The binder covers a mostly helical surface, a mix of nonpolar, polar and charged side chains, on a putative pterin-4-alpha-carbinolamine dehydratase from Cyanophyceae. It is a 114-residue nanobody that reaches this target with its loops CDR1, CDR2 and CDR3. All structures and outcomes here come from computer prediction, with no assay behind them.

Target: MSELLSEASIKEKISSLTDWDKIGTSLRRTKKLENFVEAIAFVNKLVEPAEVANHHPDISISYNKVTINLTTHDAGGLTQKDFDLAKVISQIE

Starting nanobody: QVQLVESGGGLVQAEGSLRLSCLVSGDISIILLWGWYRQAPGKQREFVARIIFGETIDYADSVRGRFTISKDNSKKTLYLQMGSLQPEDTAVYYCRLLSARDYWGQGTQVTVSS

Backbone model:
Amino acid sequence: MSELLSEASIKEKISSLTDWDKIGTSLRRTKKLENFVEAIAFVNKLVEPAEVANHHPDISISYNKVTINLTTHDAGGLTQKDFDLAKVISQIE
Amino acid sequence: QVQLVESGGGLVQAEGSLRLSCLVSGDISIILLWGWYRQAPGKQREFVARIIFGETIDYADSVRGRFTISKDNSKKTLYLQMGSLQPEDTAVYYCRLLSARDYWGQGTQVTVSS
């Protein structure tokens, strides 16, 4: 079972993540794609990483913008699982 | 660019052992999944063993207790120690590395004779 990260640990870990913000108890990233087709293609690339990690982000699509939110609901905040998956997602084109 | 090269396959008698290796070349910043899959003639490729985020090890039921997956990060190598081999283990064995991209090796043939 994943444990909540301390605020000090979160501060350190988020400093190494580009394009992600801490919003409340979540990590959030918005990626702008060229068009809707590319936005859907990007979202499809998130499926297997989330399934393999057994950790699933909240995803919203607004035309060419994809917003990804990561949190560990059962823990009520951020855990190492959130940061691990965020790192993988950061490198998905 | 990332490449995976498997080695260690061959012909072995039933109840024998083999050790497969998978060498990674190129830069990978984070590995989500590093594992072994296999494909027997006329069958779909199937999962064998994997390491998730370098910590969680999973095995297919058919190999649990007989195969052991391990890695050596300093050598950038993944291993599969296969024991108590049976003819049904005959297949091409593939190394897979999933990060932001999905990488597969070209495979190594394992043939188990009776």

Numbering is sequential along each chain and follows no antibody scheme. Each round makes substitutions in the nanobody's parent sequence, meaning the best design so far, and compares the variant with that parent.

## Round 1

Would you estimate that tyrosine in place of Phe53 improves, impairs or maintains binding?

Result: It likely impairs binding, by a large margin. Phe53 in CDR2 rests against the target's Ala53, Asp84 and Val88. Tyrosine adds only a hydroxyl, yet the variant has no reliable docked position, so there are no new contacts to explain the loss.

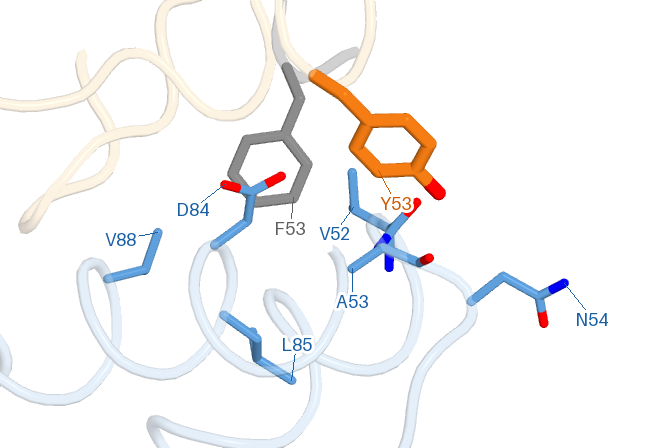
Tyrosine in place of Phe53, overlaid on the parent's pose near target Ala53, Asp84 and Val88, with the old side chain gray, the new one orange and target residues blue. The close-ups each come from a single predicted structure, whose polar contacts are dashed; only those that persist from model to model count as bonds in the text.

## Round 2

What verdict would you give lysine in place of Leu32, asparagine in place of Ile52 and isoleucine in place of Arg96?

Result: Strongly unfavourable; predicted binding goes down. Leu32 in CDR1 covers the target's Pro49, Val52 and Ala53, Ile52 in CDR2 grazes target Val52, and Arg96 in CDR3 forms a salt bridge with target Glu48. The variant cannot be placed with confidence. Two nonpolar side chains and a charge pair go at once, so the blame cannot be divided.

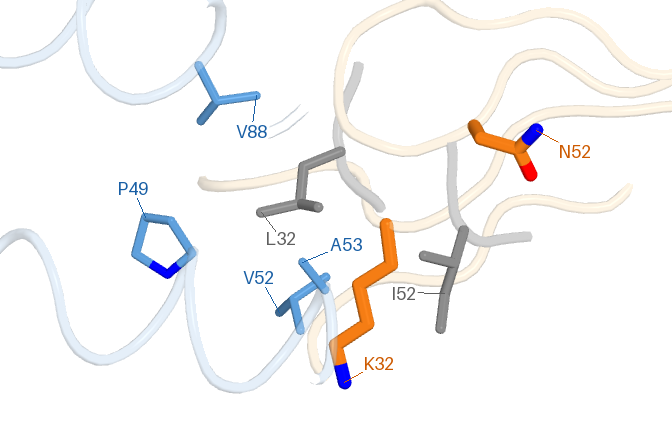
Lysine in place of Leu32 and asparagine in place of Ile52, near target Pro49, Val52 and Ala53.

## Round 3

Which is predicted to bind more tightly, the parent or a variant with methionine in place of both Leu32 and Leu98 and arginine in place of Ile52?

Result: The parent, by far. Leu98 in CDR3 lies against the target's Glu48 and Val52, so all three substitutions surround that valine. The variant's placement is uncertain. Flexible methionines may fit less snugly, and arginine brings charge to a nonpolar spot, but no effect is isolated.

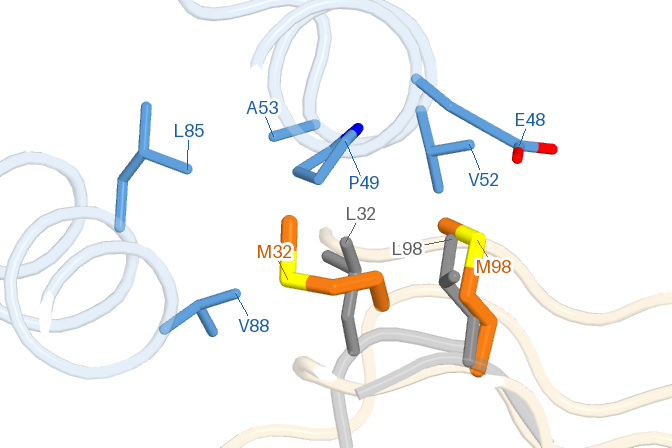
Methionine in place of Leu32 and Leu98, near target Glu48, Pro49 and Val52.

## Round 4

Is valine in place of Ser29 likely to improve, impair or maintain binding?

Result: It likely impairs binding severely. Ser29 in CDR1 hydrogen-bonds to the target's Gln91, and no dependable pose emerges with valine. Losing the hydroxyl or adding a nonpolar branch beside that polar partner may be the cause.

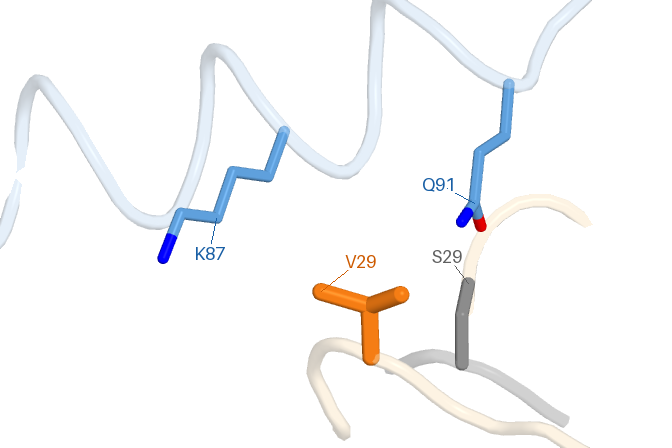
Valine in place of Ser29, near target Lys87 and Gln91.

## Round 5

What is your verdict on glycine in place of Leu32?

Result: Unfavourable; predicted binding goes down. Glycine has no side chain to cover the target's Pro49, Val52 and Ala53, and the docking becomes uncertain. It probably leaves a gap in the nonpolar contact and loosens CDR1.

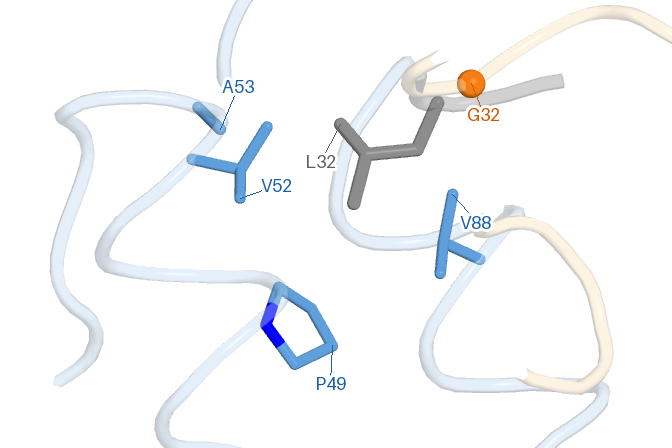
Glycine in place of Leu32, overlaid on the parent's pose near target Pro49, Val52 and Ala53.

## Round 6

Compare the parent with a variant carrying lysine in place of Arg96: which is expected to bind more tightly?

Result: The parent. Lysine keeps the positive charge, but no trustworthy pose shows it taking over the salt bridge to the target's Glu48. Arginine's longer reach and flat group of hydrogen-bond donors may matter as well as its charge.

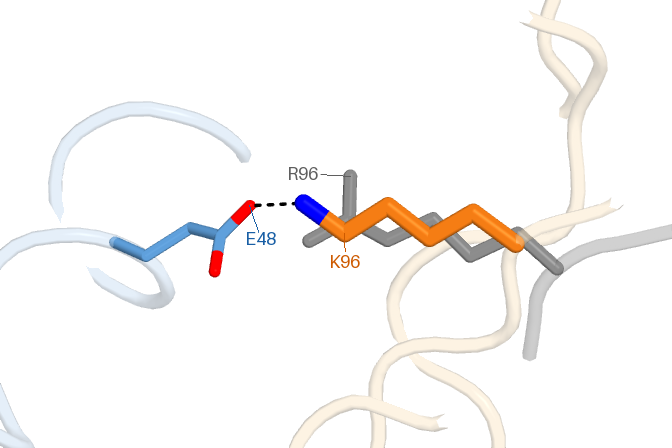
Lysine in place of Arg96, near target Glu48.

## Round 7

Would you estimate that glycine in place of Ala100 improves, impairs or maintains binding?

Result: It likely improves binding, by a large margin. Ala100 in CDR3 touches the target's Gln91 and Ile92, whereas glycine hydrogen-bonds to Gln91 through its backbone. The binder's Ser99 also gains a hydrogen bond to Gln91, and its Arg101 a salt bridge to target Glu93, although its Leu98 loses contact with target Val52. Glycine's backbone freedom plausibly lets the loop settle into these polar contacts. This variant becomes the parent sequence.

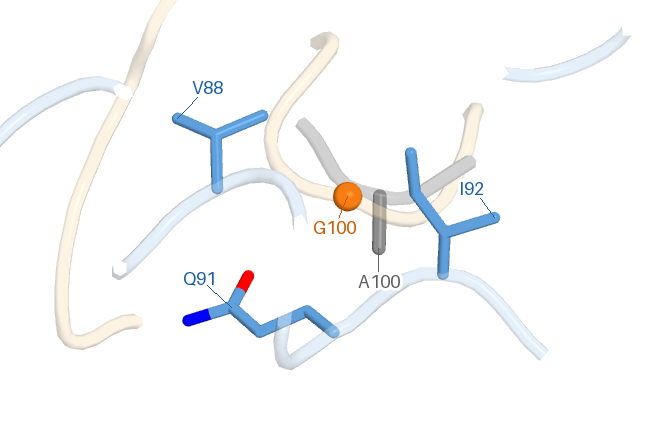
Glycine in place of Ala100, near target Val88, Gln91 and Ile92.

## Round 8

What verdict would you give leucine in place of Gly100?

Result: Strongly unfavourable; predicted binding goes down. Glycine brings the backbone close enough to hydrogen-bond with the target's Gln91, while the leucine variant finds no convincing position. With both glycine and alanine accommodated here, leucine is probably too bulky.

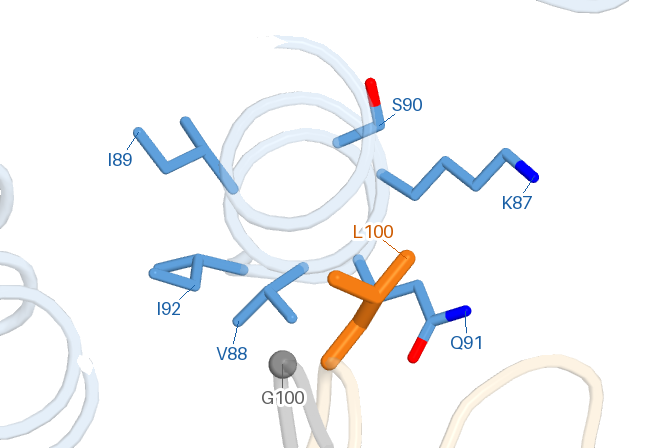
Leucine in place of Gly100, overlaid on the parent's pose near target Val88, Gln91 and Ile92.

## Round 9

Which is predicted to bind more tightly, the parent or a variant with leucine in place of both Ser29 and Gly100 and proline in place of Ile52?

Result: The parent, by a wide margin. Ser29 and Gly100 both hydrogen-bond to the target's Gln91, and Ile52 now rests on target Val52. The variant has no settled pose. Leucine at 100 is costly alone, so this says little about the other two substitutions.

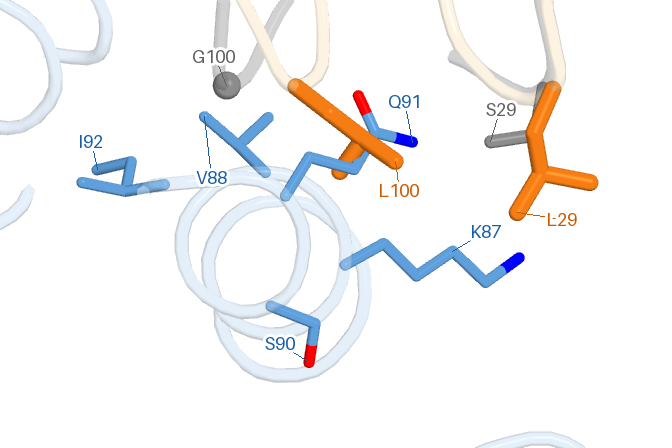
Leucine in place of Ser29 and Gly100, overlaid on the parent's pose near target Lys87, Gln91 and Ile92.

## Round 10

Are tyrosine in place of Leu32, methionine in place of Leu33 and threonine in place of Ser99 likely to improve, impair or maintain binding?

Result: Together they likely impair it greatly. In this parent, Leu32 reaches the target's Val88 as well as Pro49, Val52 and Ala53. Its CDR1 neighbour Leu33 meets target Val52, and Ser99 bonds to target Gln91. The variant docks unreliably. An aromatic ring may crowd position 32, though the other changes could contribute.

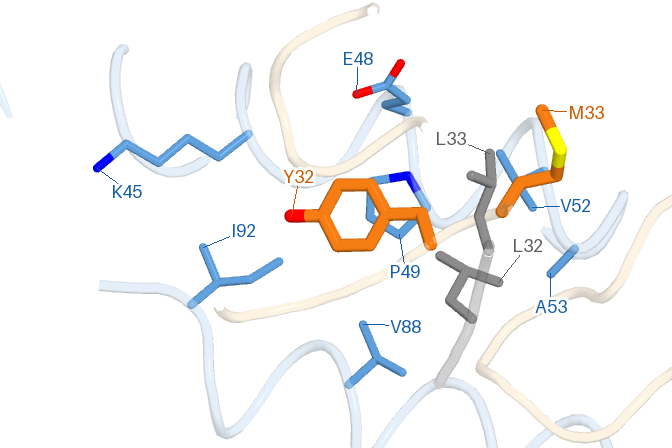
Tyrosine in place of Leu32 and methionine in place of Leu33, near target Pro49, Val52 and Val88.

## Round 11

What is your verdict on aspartate in place of Ser29, valine in place of Ile30 and alanine in place of Gly100?

Result: Strongly unfavourable; predicted binding goes down. Asp29 only brushes the target's Lys87 and Gln91, without serine's hydrogen bond. Val30 in CDR1 keeps isoleucine's contacts with target Asp84, Lys87 and Val88. Ala100 trades the backbone hydrogen bond for contact with target Gln91 and Ile92.

Elsewhere in the binder, Ser99 and Arg101 lose their polar links and Phe53 leaves target Val88, while Leu98 regains target Val52. Undoing the gains of round 7 probably explains part of the drop.

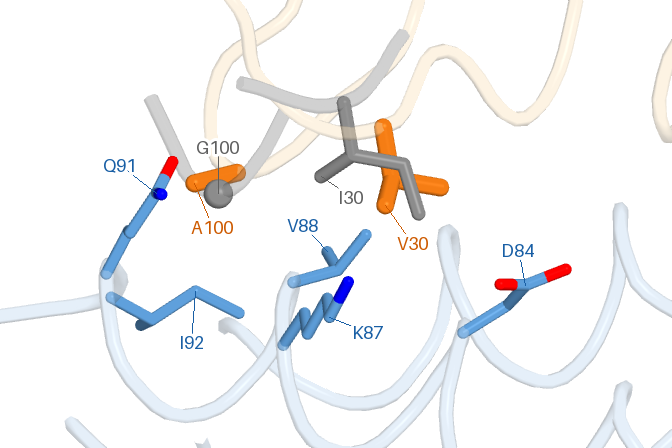
Valine in place of Ile30 and alanine in place of Gly100, near target Lys87, Val88, Gln91 and Ile92.

## Round 12

Compare the parent with a variant carrying lysine in place of Leu32: which is expected to bind more tightly?

Result: The parent, by far. Leucine's partners on the target, Pro49, Val52, Ala53 and Val88, are all nonpolar, and the lysine variant has no credible pose. Burying a charge among them would cost its contact with water and offer no opposite charge in return.

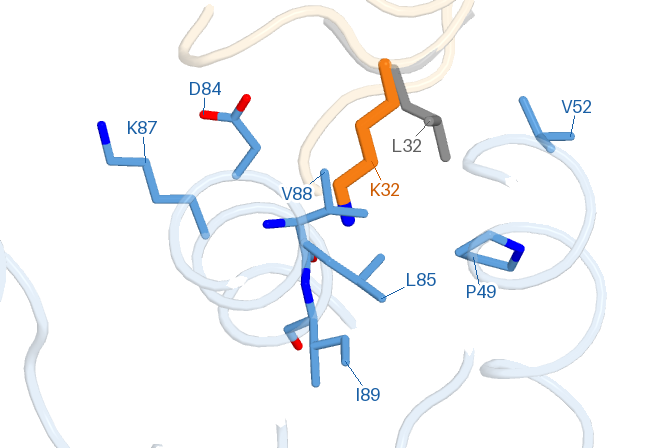
Lysine in place of Leu32, overlaid on the parent's pose near target Pro49, Val52 and Val88.

## Round 13

Would you estimate that asparagine in place of Arg96 improves, impairs or maintains binding?

Result: It likely impairs binding severely. Short, neutral asparagine cannot form a salt bridge with the target's Glu48, and the nanobody's position becomes uncertain. Taken with the lysine result, this suggests that both charge and geometry count.

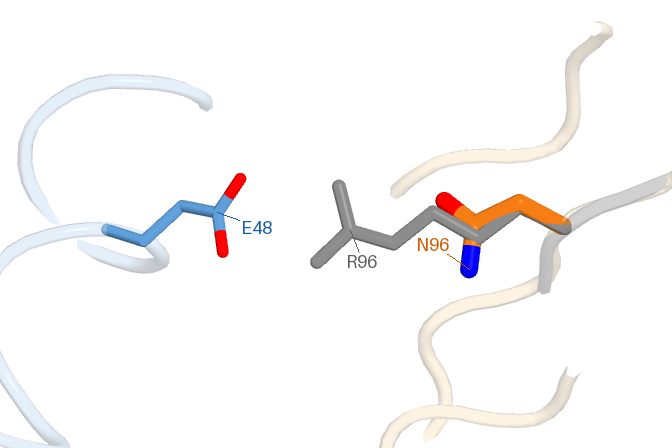
Asparagine in place of Arg96, overlaid on the parent's pose near target Glu48.

## Round 14

What verdict would you give methionine in place of Ile30, asparagine in place of Arg96 and histidine in place of Arg101?

Result: Strongly unfavourable; predicted binding goes down. Ile30 lies on the target's Asp84, Lys87 and Val88, while the arginines pair with target Glu48 and Glu93. No clear pose remains. Asparagine at 96 could account for the loss alone, leaving the other two unjudged.

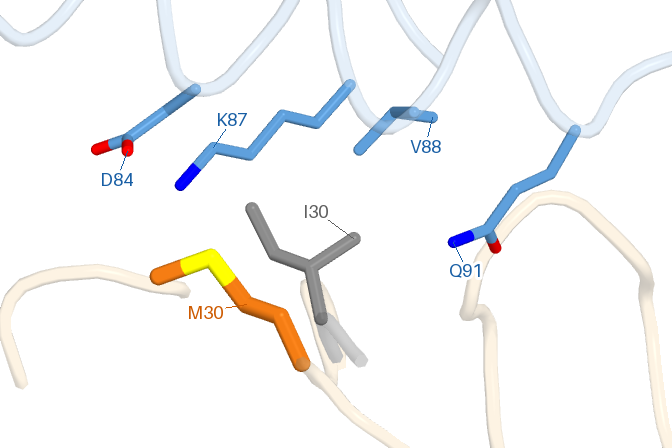
Methionine in place of Ile30, overlaid on the parent's pose near target Asp84, Lys87 and Val88.

## Round 15

Which is predicted to bind more tightly, the parent or a variant with isoleucine in place of Leu32?

Result: The parent, by a wide margin. Isoleucine matches leucine in size and is also nonpolar, yet it gives no secure placement against the target's Pro49, Val52, Ala53 and Val88. It branches closer to the backbone, which suggests that this spot selects for shape as well as hydrophobicity.

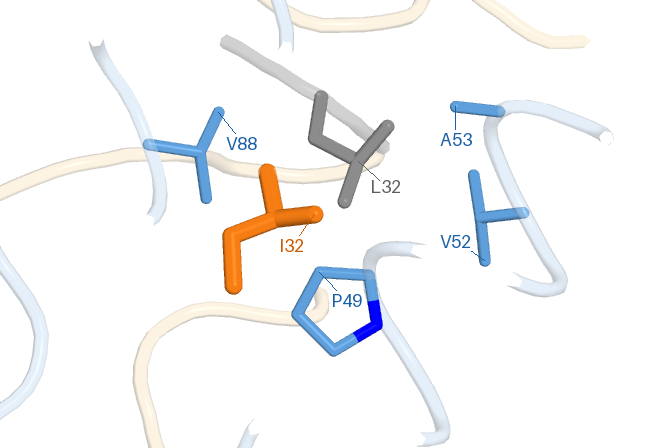
Isoleucine in place of Leu32, near target Pro49, Val52, Ala53 and Val88.

## Round 16

Are tyrosine in place of Phe53, alanine in place of Gly100 and serine in place of Asp102 likely to improve, impair or maintain binding?

Result: Together they likely improve it. Tyr53 keeps the ring's contacts with the target's Ala53 and Asp84, exchanges Val88 for Lys81, and adds a hydrogen bond to Asp84. Ala100 gives up the backbone hydrogen bond and rests on target Gln91 and Ile92. Asp102 in CDR3 holds a negative charge near the target's Glu48, whereas neutral Ser102 makes no lasting contact. The binder's Leu98 regains target Val52, its Leu32 leaves target Ala53, and its Ser29 and Ser99 lose their bonds to target Gln91.

This variant differs from the round 1 variant only by Ser102, so that substitution makes the difference when Tyr53 is present, plausibly by relieving repulsion. Serine is not tested without the tyrosine. The variant becomes the parent sequence.

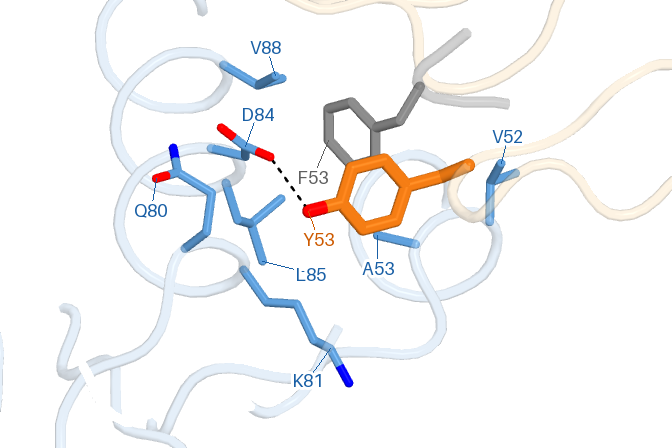
Tyrosine in place of Phe53, near target Ala53, Lys81 and Asp84.

## Round 17

What is your verdict on phenylalanine in place of both Leu32 and Tyr53, with glycine in place of Ala100?

Result: Strongly unfavourable; predicted binding goes down. In the parent, Leu32 meets the target's Pro49 and Val88, Tyr53 bonds to target Asp84, and Ala100 touches target Gln91 and Ile92. The variant's docking is unresolved. Phe53 and Gly100 work together in round 7, which points toward the bulky ring at 32, although Ser102 also separates the two designs.

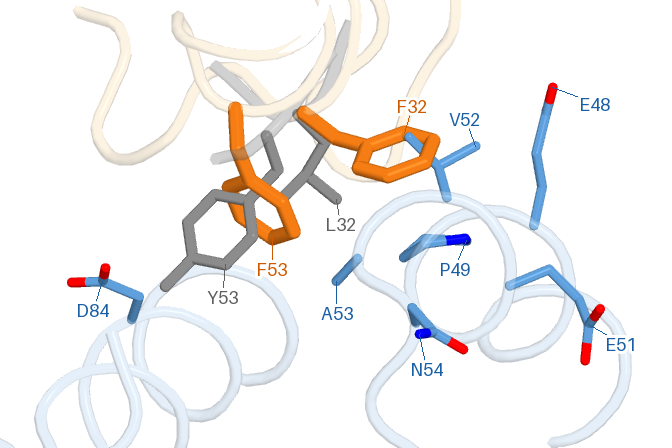
Phenylalanine in place of Leu32 and Tyr53, overlaid on the parent's pose near target Pro49, Val52, Ala53 and Asp84.

## Round 18

Compare the parent with a variant carrying methionine in place of Ile30 and leucine in place of both Arg96 and Ser99: which is expected to bind more tightly?

Result: The parent, by far. Ile30 covers the target's Asp84, Lys87 and Val88, Arg96 pairs with target Glu48, and Ser99 only skims the surface. The variant cannot be positioned reliably. The lost salt bridge is a reasonable suspect given rounds 6 and 13, but it is not isolated here.

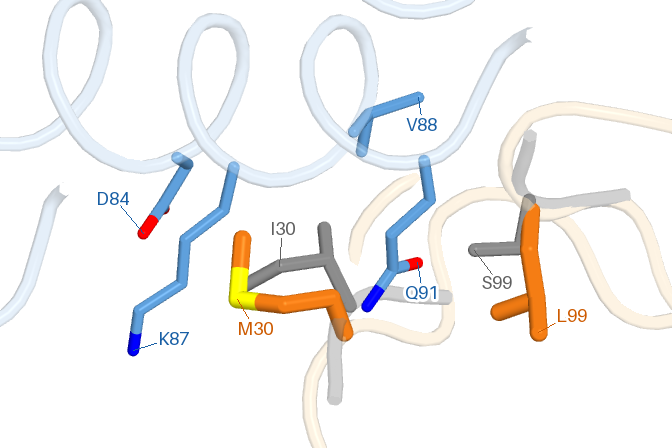
Methionine in place of Ile30 and leucine in place of Ser99, overlaid on the parent's pose near target Lys87, Val88 and Gln91.

## The best design and what the target favours

The best design comes from round 16 and differs from the start by tyrosine in place of Phe53 and serine in place of Asp102. It is predicted to bind far better than the start, and its modelled interface is moderately confident.

Final nanobody: QVQLVESGGGLVQAEGSLRLSCLVSGDISIILLWGWYRQAPGKQREFVARIIYGETIDYADSVRGRFTISKDNSKKTLYLQMGSLQPEDTAVYYCRLLSARSYWGQGTQVTVSS

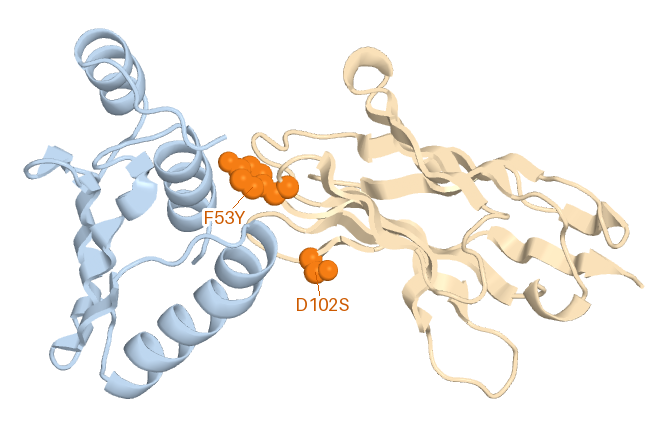
The final complex, with the target pale blue, the binder pale orange and the side chains that differ from the start as orange spheres.

The predictions favour a closely fitted nonpolar centre. The binder's Leu32 covers target Pro49 and Val88, and every variant that replaces it fares worse. Binder Leu33, Ile52 and Leu98 gather around target Val52, and binder Ile30 lies across target Asp84, Lys87 and Val88. These four are changed only in combinations, so their individual preferences are less certain.

Around that centre, the predictions favour arginine at binder position 96 to pair with target Glu48, and neutral serine at 102 together with tyrosine at 53, which hydrogen-bonds to target Asp84. Near target Gln91, they favour small binder residues: serine at 29, and glycine or alanine at 100, depending on the rest of the sequence. They argue against a charge or a different shape at 32, any of the tested replacements for Arg96, a bulky side chain at 100, and tyrosine at 53 while Asp102 remains.